# Mutating a minibinder against a streptococcal YopX family protein

This site on a YopX family protein from Streptococcus poses a problem of mixed chemistry. A helix displays greasy leucine and isoleucine side chains, while the nearby strands and loops mix valines and aromatic rings with serines and charged groups. A binder has to cover the nonpolar surface without stranding polar groups away from both water and hydrogen-bond partners.

Target sequence: MIPKFRVWDESRKIMGEVGKIDYVNRVVYSICNTHNDVCIPFDDSLLMQSTEFKDNCGEDIYVGDIVMLRYNGGEFEYYTVVSSDRDGYRLHNGKHGFLDLDCFSEDCIVRGNVYQDIRLLLESVEE

Starting minibinder, 76 residues: DEEEDEDEEELLALASVLAIALGPEHYDARKRLKEAVKDGKLDKEDLRELLRGYLRLPSPEEFAEMIKEFLDRKSQ

Every structure and outcome here comes from computation, with no assay behind it. Each candidate is made from the current lead, initially the starting design, and compared with it.

## R to N at position 56

Binder R56, in helix 3, only grazes target S83 and S84. The mutation is predicted to be tolerated, and the lead is unchanged. Asparagine grazes the same serines, suggesting that arginine's length and charge contribute little here.

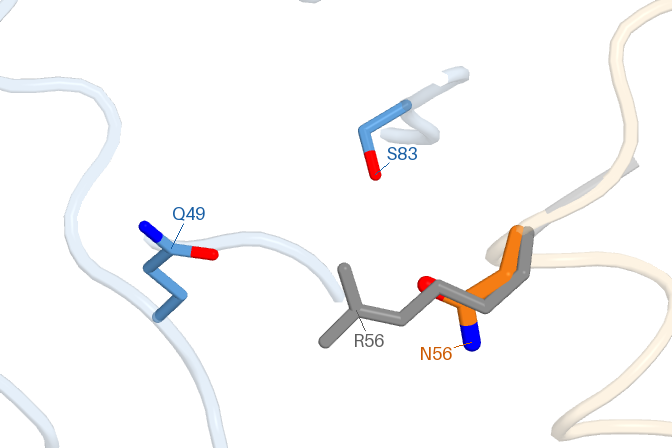
R to N at position 56 beside target Q49 and S83, with the old side chain gray, the new one orange and target residues blue. Only one of the repeated predictions is pictured each time, with dashes for its possible hydrogen bonds; a bond that most other predictions lack is treated as absent in the text.

## E to K at position 49

Binder E49, also in helix 3, has no lasting contact with the target. Reversing its charge is predicted to be neutral, so the lead stays. Lysine finds no partner either, which probably explains the indifference.

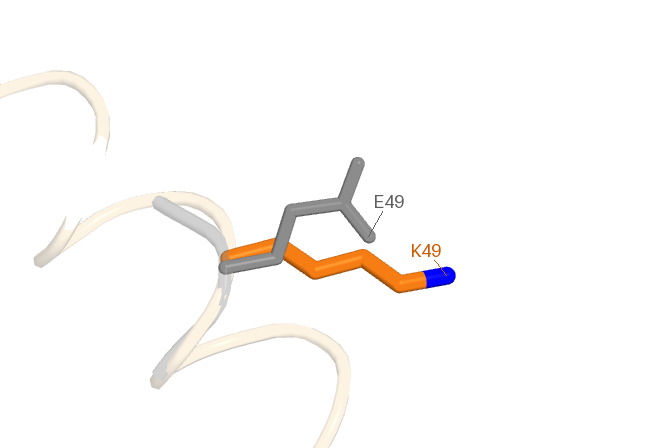
E to K at position 49, with no target residue near enough to draw.

## Y to L at position 54

Binder Y54 reaches from helix 3 to rest against target T80 and H92, hydrogen bonding to the histidine. Leucine is predicted to be severely damaging and is dropped. The candidate has no reliably placed complex. Leucine offers neither a flat ring nor a hydroxyl, so losing either or both could be responsible.

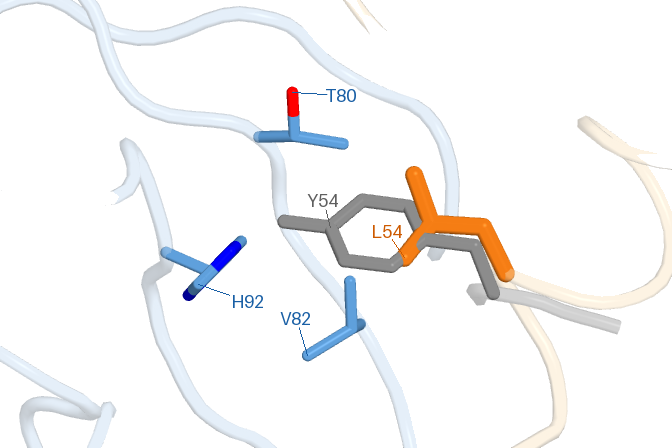
Y to L at position 54, with target T80, V82 and H92.

## I to A at position 67

Binder I67 lies in helix 4, without a consistent target contact. Trimming it is predicted to be tolerated, though the lead keeps isoleucine. Alanine is equally uninvolved, as expected for a position outside the interface.

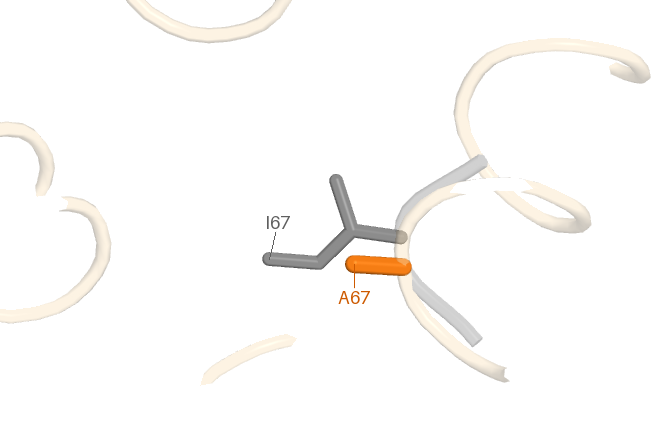
I to A at position 67, with no target residue within drawing range.

## V to K at position 17 and L to M at position 55

Binder V17, in helix 1, nestles against target I118, L121 and L122. Binder L55, in helix 3, lies against target G64 and shares a backbone-to-backbone hydrogen bond with S83. Together the mutations are predicted to be highly damaging, and neither is kept. No dependable pose emerges. Putting a charge into a hydrophobic patch is a plausible cause, but methionine's effect cannot be separated out.

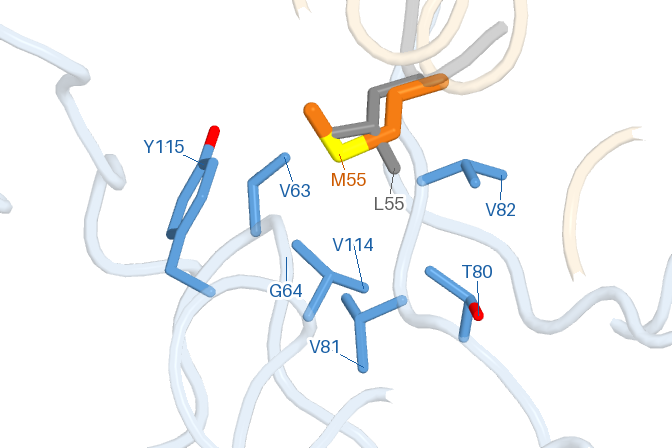
L to M at position 55, with target residues including G64, V82 and V114.

## A to L at position 21 and Y to E at position 54

Binder A21, in helix 1, brushes target H92, while binder Y54 engages both H92 and T80. The prediction is again severely damaging, leaving the lead in place. The binder's placement becomes uncertain. Losing tyrosine might suffice, given the earlier result at 54, although a larger residue at 21 could add crowding.

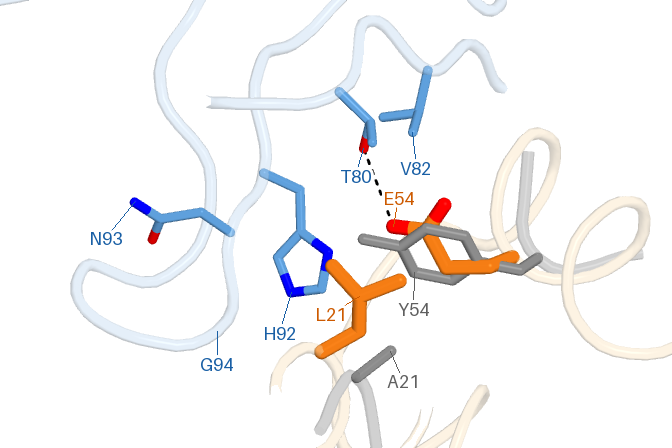
Y to E at position 54 and A to L at position 21, near target T80, V82, H92 and G94.

## R to M at position 56

The lead's R56 makes only glancing contact with target S83 and S84. Methionine is predicted to be tolerated and is not adopted. It settles more closely against target S83, but extra contact at this apparently peripheral position seems to be worth little.

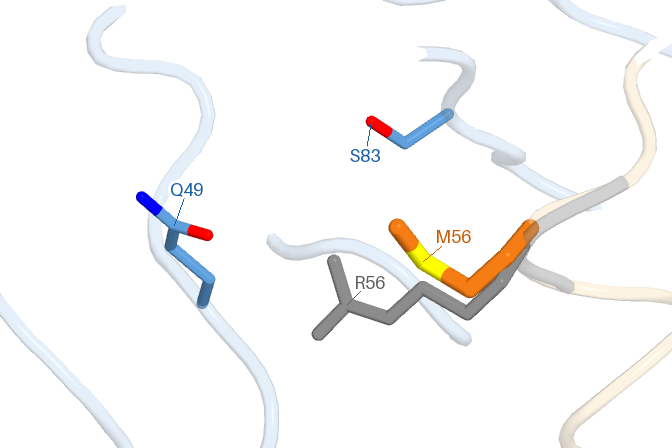
R to M at position 56, with target Q49 and S83.

## L to Y at position 14

Binder L14, in helix 1, leans on target I118. This swap is predicted to make no real difference, so leucine stays. Tyrosine leans on the same isoleucine, suggesting that its ring supplies comparable nonpolar surface and that there is room for it.

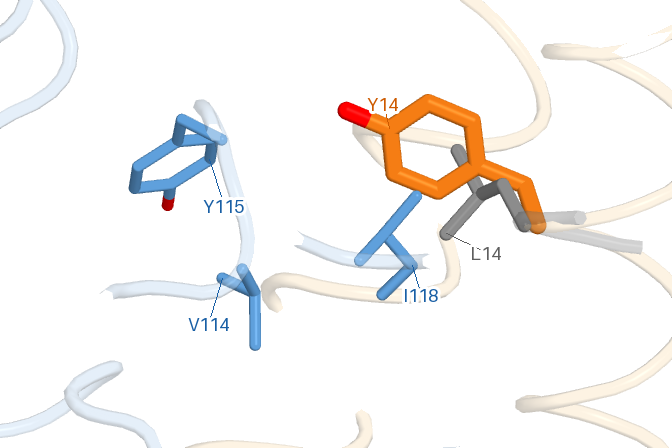
L to Y at position 14, with target V114, Y115 and I118.

## A to W at position 13 and K to N at position 44

Binder A13, in helix 1, lightly meets target I118, R119 and L122. Binder K44, in helix 3, sits near another positive charge, target K13. The pair is predicted to be strongly damaging and is discarded. There is no trustworthy pose to inspect. Removing a charge repulsion should generally help, so tryptophan's bulk is the likelier culprit, though this candidate cannot establish that.

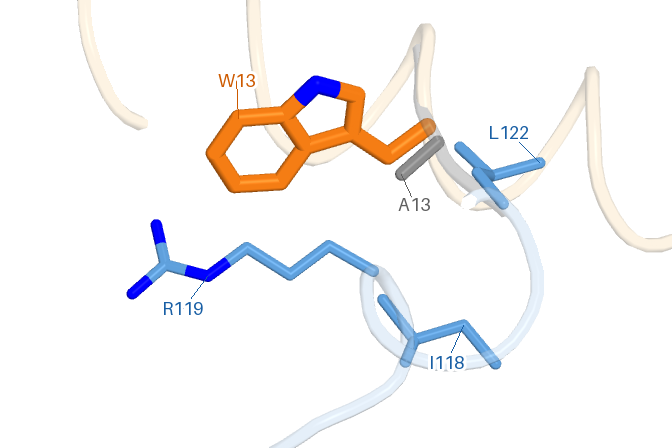
A to W at position 13, with target I118, R119 and L122.

## L to G at position 51 and L to R at position 57

Binder L51, in helix 3, contacts target V114, and binder L57, in the following loop, skims target S83 and S84. Replacing both is predicted to be very damaging, and the leucines remain. The complex cannot be modelled with confidence. Glycine removes a hydrophobic side chain and tends to loosen helices, while arginine brings charge into the loop; either could matter.

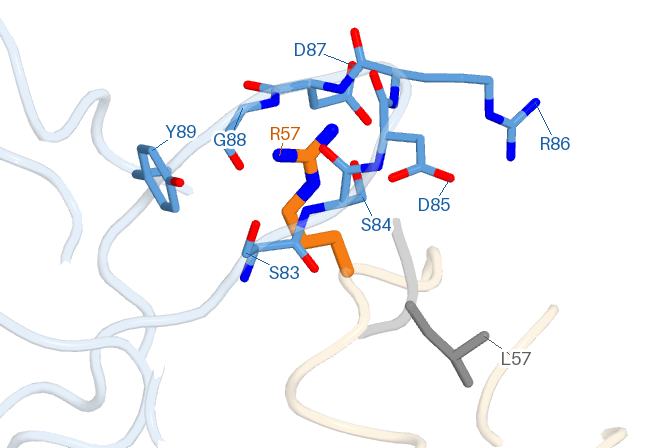
L to R at position 57, overlaid on the lead's pose near target S83, S84, R86 and D87.

## L to F at position 55 and P to R at position 60

Binder L55 meets target G64 and the backbone of S83, while binder P60, in helix 4, just reaches target F98. This candidate is predicted to be severely damaging and goes no further. It adopts no convincing pose. A rigid ring at 55 might push the paired backbones apart, but the proline replacement may also contribute.

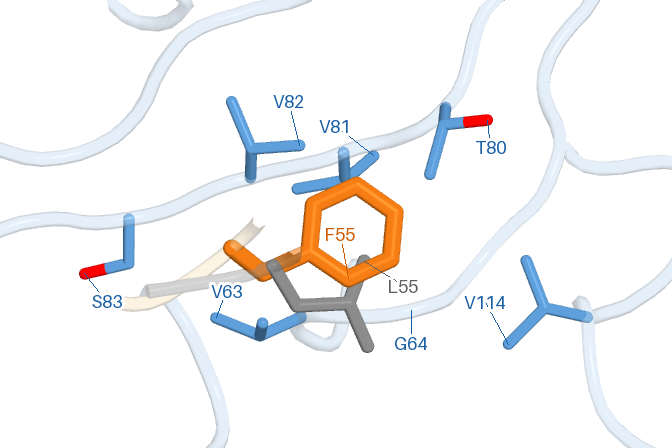
L to F at position 55, overlaid on the lead's pose near target G64, S83 and V114.

## D to F at position 7 and V to F at position 17

In helix 1, binder D7 forms a salt bridge with target K13, and binder V17 covers target I118, L121 and L122. The combination is predicted to be damaging, so the lead holds. Binder F7 has no stable partner, and F17 keeps target I118 and L121 but loses L122. The missing salt bridge, a poorer hydrophobic fit, or both could account for the decline.

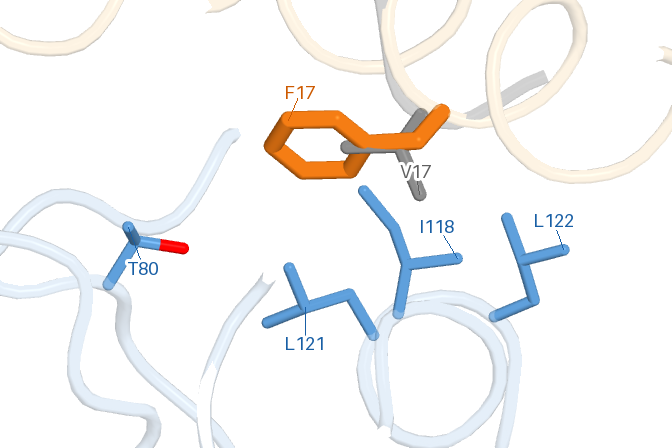
V to F at position 17, with target T80, I118, L121 and L122.

## A to R at position 13

The small binder residue A13 is only just in touch with target I118, R119 and L122. Arginine is predicted to be damaging and is set aside. It presses against these residues more fully, so added contact is no guarantee of a gain. Limited room would fit both this result and the tryptophan candidate, and repulsion from target R119 may add a penalty.

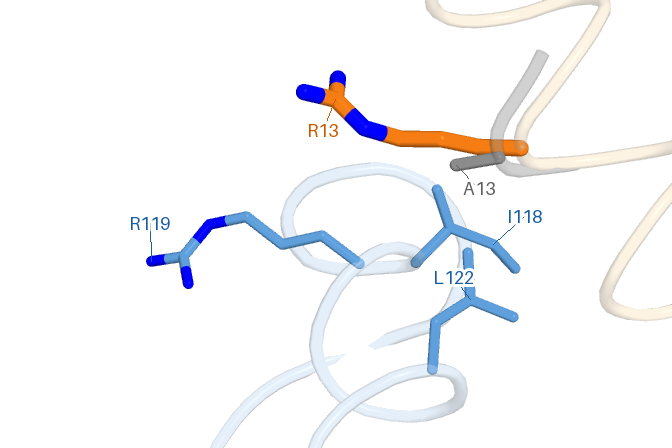
A to R at position 13, with target I118, R119 and L122.

## P to M at position 58

Binder P58, in the loop before helix 4, sits at the fringe of target R86, D87 and R90. The prediction is that methionine is tolerated, with no change of lead. It makes a backbone hydrogen bond to target R90, which apparently brings no net benefit here.

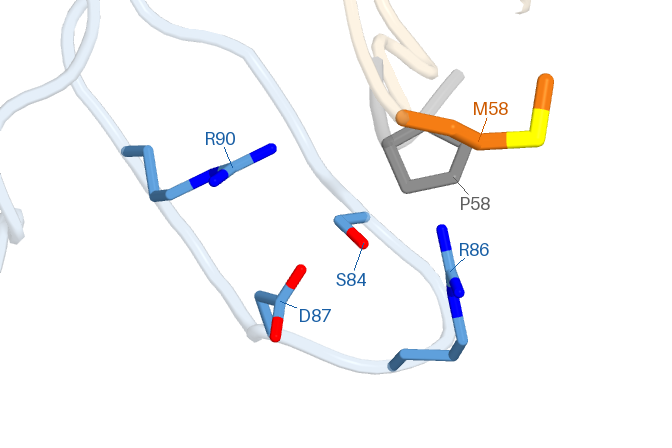
P to M at position 58, with target S84, R86, D87 and R90.

## A to H at position 21

Binder A21 has only slight contact with target H92. Histidine is predicted to be damaging, and alanine is retained. Yet the new ring hydrogen bonds to target H92 and rests against H92 and F98, while binder L57 gains contact with target V82, S83 and S84. These contacts do not explain the loss.

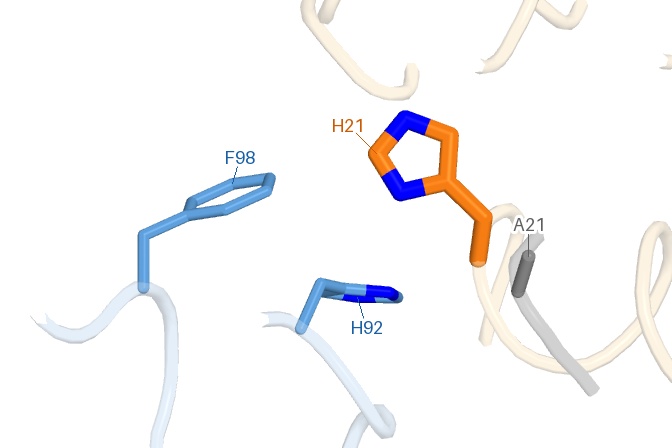
A to H at position 21, with target H92 and F98.

## K to L at position 44 and L to F at position 55

Binder K44 faces the like charge of target K13, and binder L55 adjoins target G64 and S83. Mutating them together is predicted to be heavily damaging, so both revert. No clear docking arrangement results. Phenylalanine at 55 now features in two such candidates, which casts suspicion on it without isolating its effect.

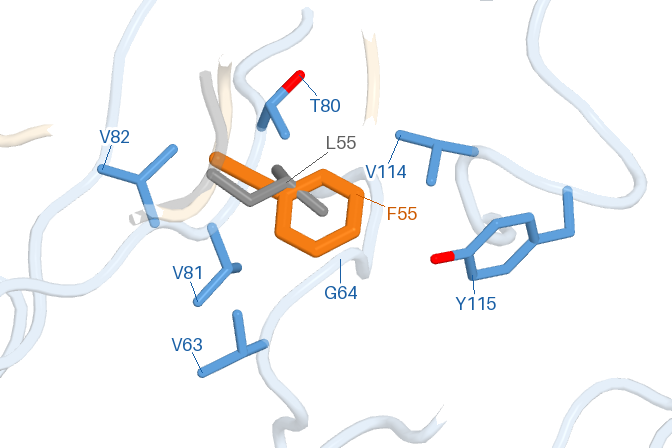
L to F at position 55, with target residues including G64, V114 and Y115.

## E to K at position 45 and P to S at position 58

Binder E45, in helix 3, has no persistent target contact, and binder P58 skirts target R86, D87 and R90. The pair is predicted to be advantageous, and this candidate becomes the current lead.

Binder K45 still has no partner, but S58 hydrogen bonds to target S84 and D87 and makes a backbone hydrogen bond to R90. Methionine makes that backbone bond without a gain, so serine's small hydroxyl side chain is an attractive explanation. However, K45 also makes an acidic binder less negative, and neither mutation is tested alone.

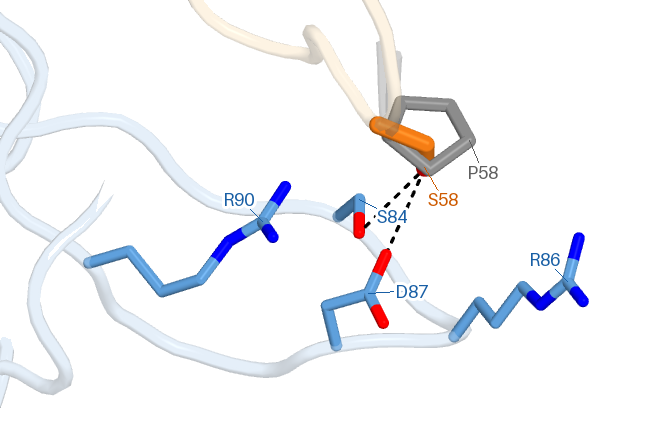
P to S at position 58, with target S84, R86, D87 and R90.

## S to K at position 16

Binder S16, in helix 1, lies against target L122. Lysine is predicted to be advantageous and joins K45 and S58 in the current lead. It keeps the L122 contact, perhaps covering the leucine better with its long hydrocarbon stem, and it generally suits a helix better than serine.

Elsewhere, binder D7 loses its salt bridge to target K13, binder R52 leaves target L46, and binder S58 loses its hydrogen bond to target D87. Those interactions therefore appear dispensable in this setting.

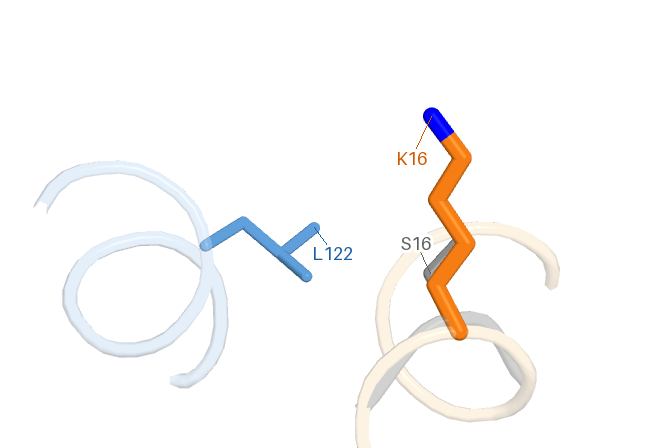
S to K at position 16, with target L122.

## L to S at position 57

In the current lead, L57 rests on target H92 and F98 and makes a backbone hydrogen bond to R90. Serine is predicted to be damaging, so leucine stays. The smaller residue only brushes target S84, R90 and F98, probably lacking the nonpolar bulk to anchor the loop. Salt bridges appear from binder D7 to target K13 and from binder R52 to target D44, but they do not appear to compensate.

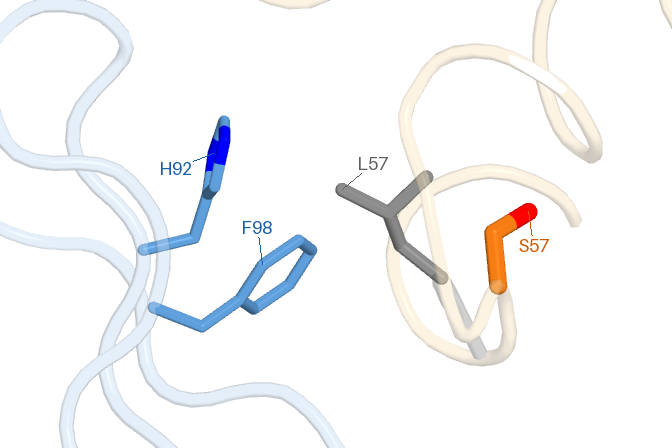
L to S at position 57, with target H92 and F98.

## What this target wants from a binder

The best design carries S to K at position 16, E to K at position 45 and P to S at position 58. It is predicted to improve on the start, and its interface is modelled with confidence.

Final sequence: DEEEDEDEEELLALAKVLAIALGPEHYDARKRLKEAVKDGKLDKKDLRELLRGYLRLSSPEEFAEMIKEFLDRKSQ

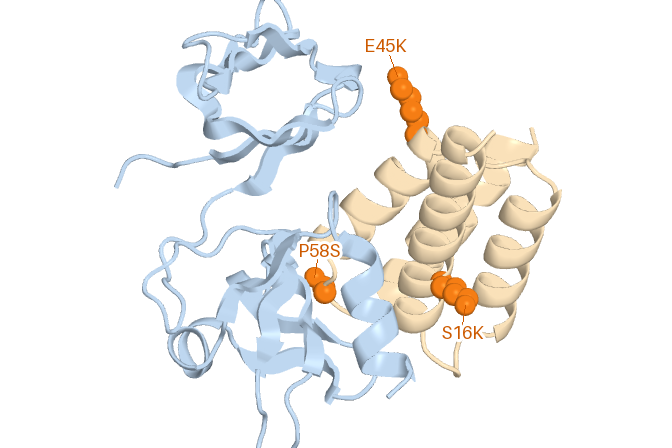
The final complex, with the target pale blue, the binder pale orange and side chains that differ from the start as orange spheres.

Along helix 1, the predictions favor nonpolar cover for target I118, L121 and L122: leucine or tyrosine at binder position 14, lysine's long stem at 16 and compact valine at 17. In helix 3, they favor Y54 against target T80 and H92, L51 against target V114 and Y115, and L55 against target G64 and V114, with its backbone bonded to S83. The evidence at 17, 51 and 55 comes only from paired mutations.

In the binder's loop, the predictions favor hydrophobic L57 over target H92 and F98, followed by small, polar S58 near target S84 and R90, with the caveat that S58 arrives alongside K45. Salt bridges from binder R48 to target E10 and from binder E62 to target R86 persist, though their importance is untested.

The substitutions tried at binder positions 49, 56 and 67 matter little. What the predictions discourage is enlarging the alanines at 13 and 21, replacing Y54 or shrinking L57, and probably also putting charge or bulk at 17 or an aromatic ring at 55.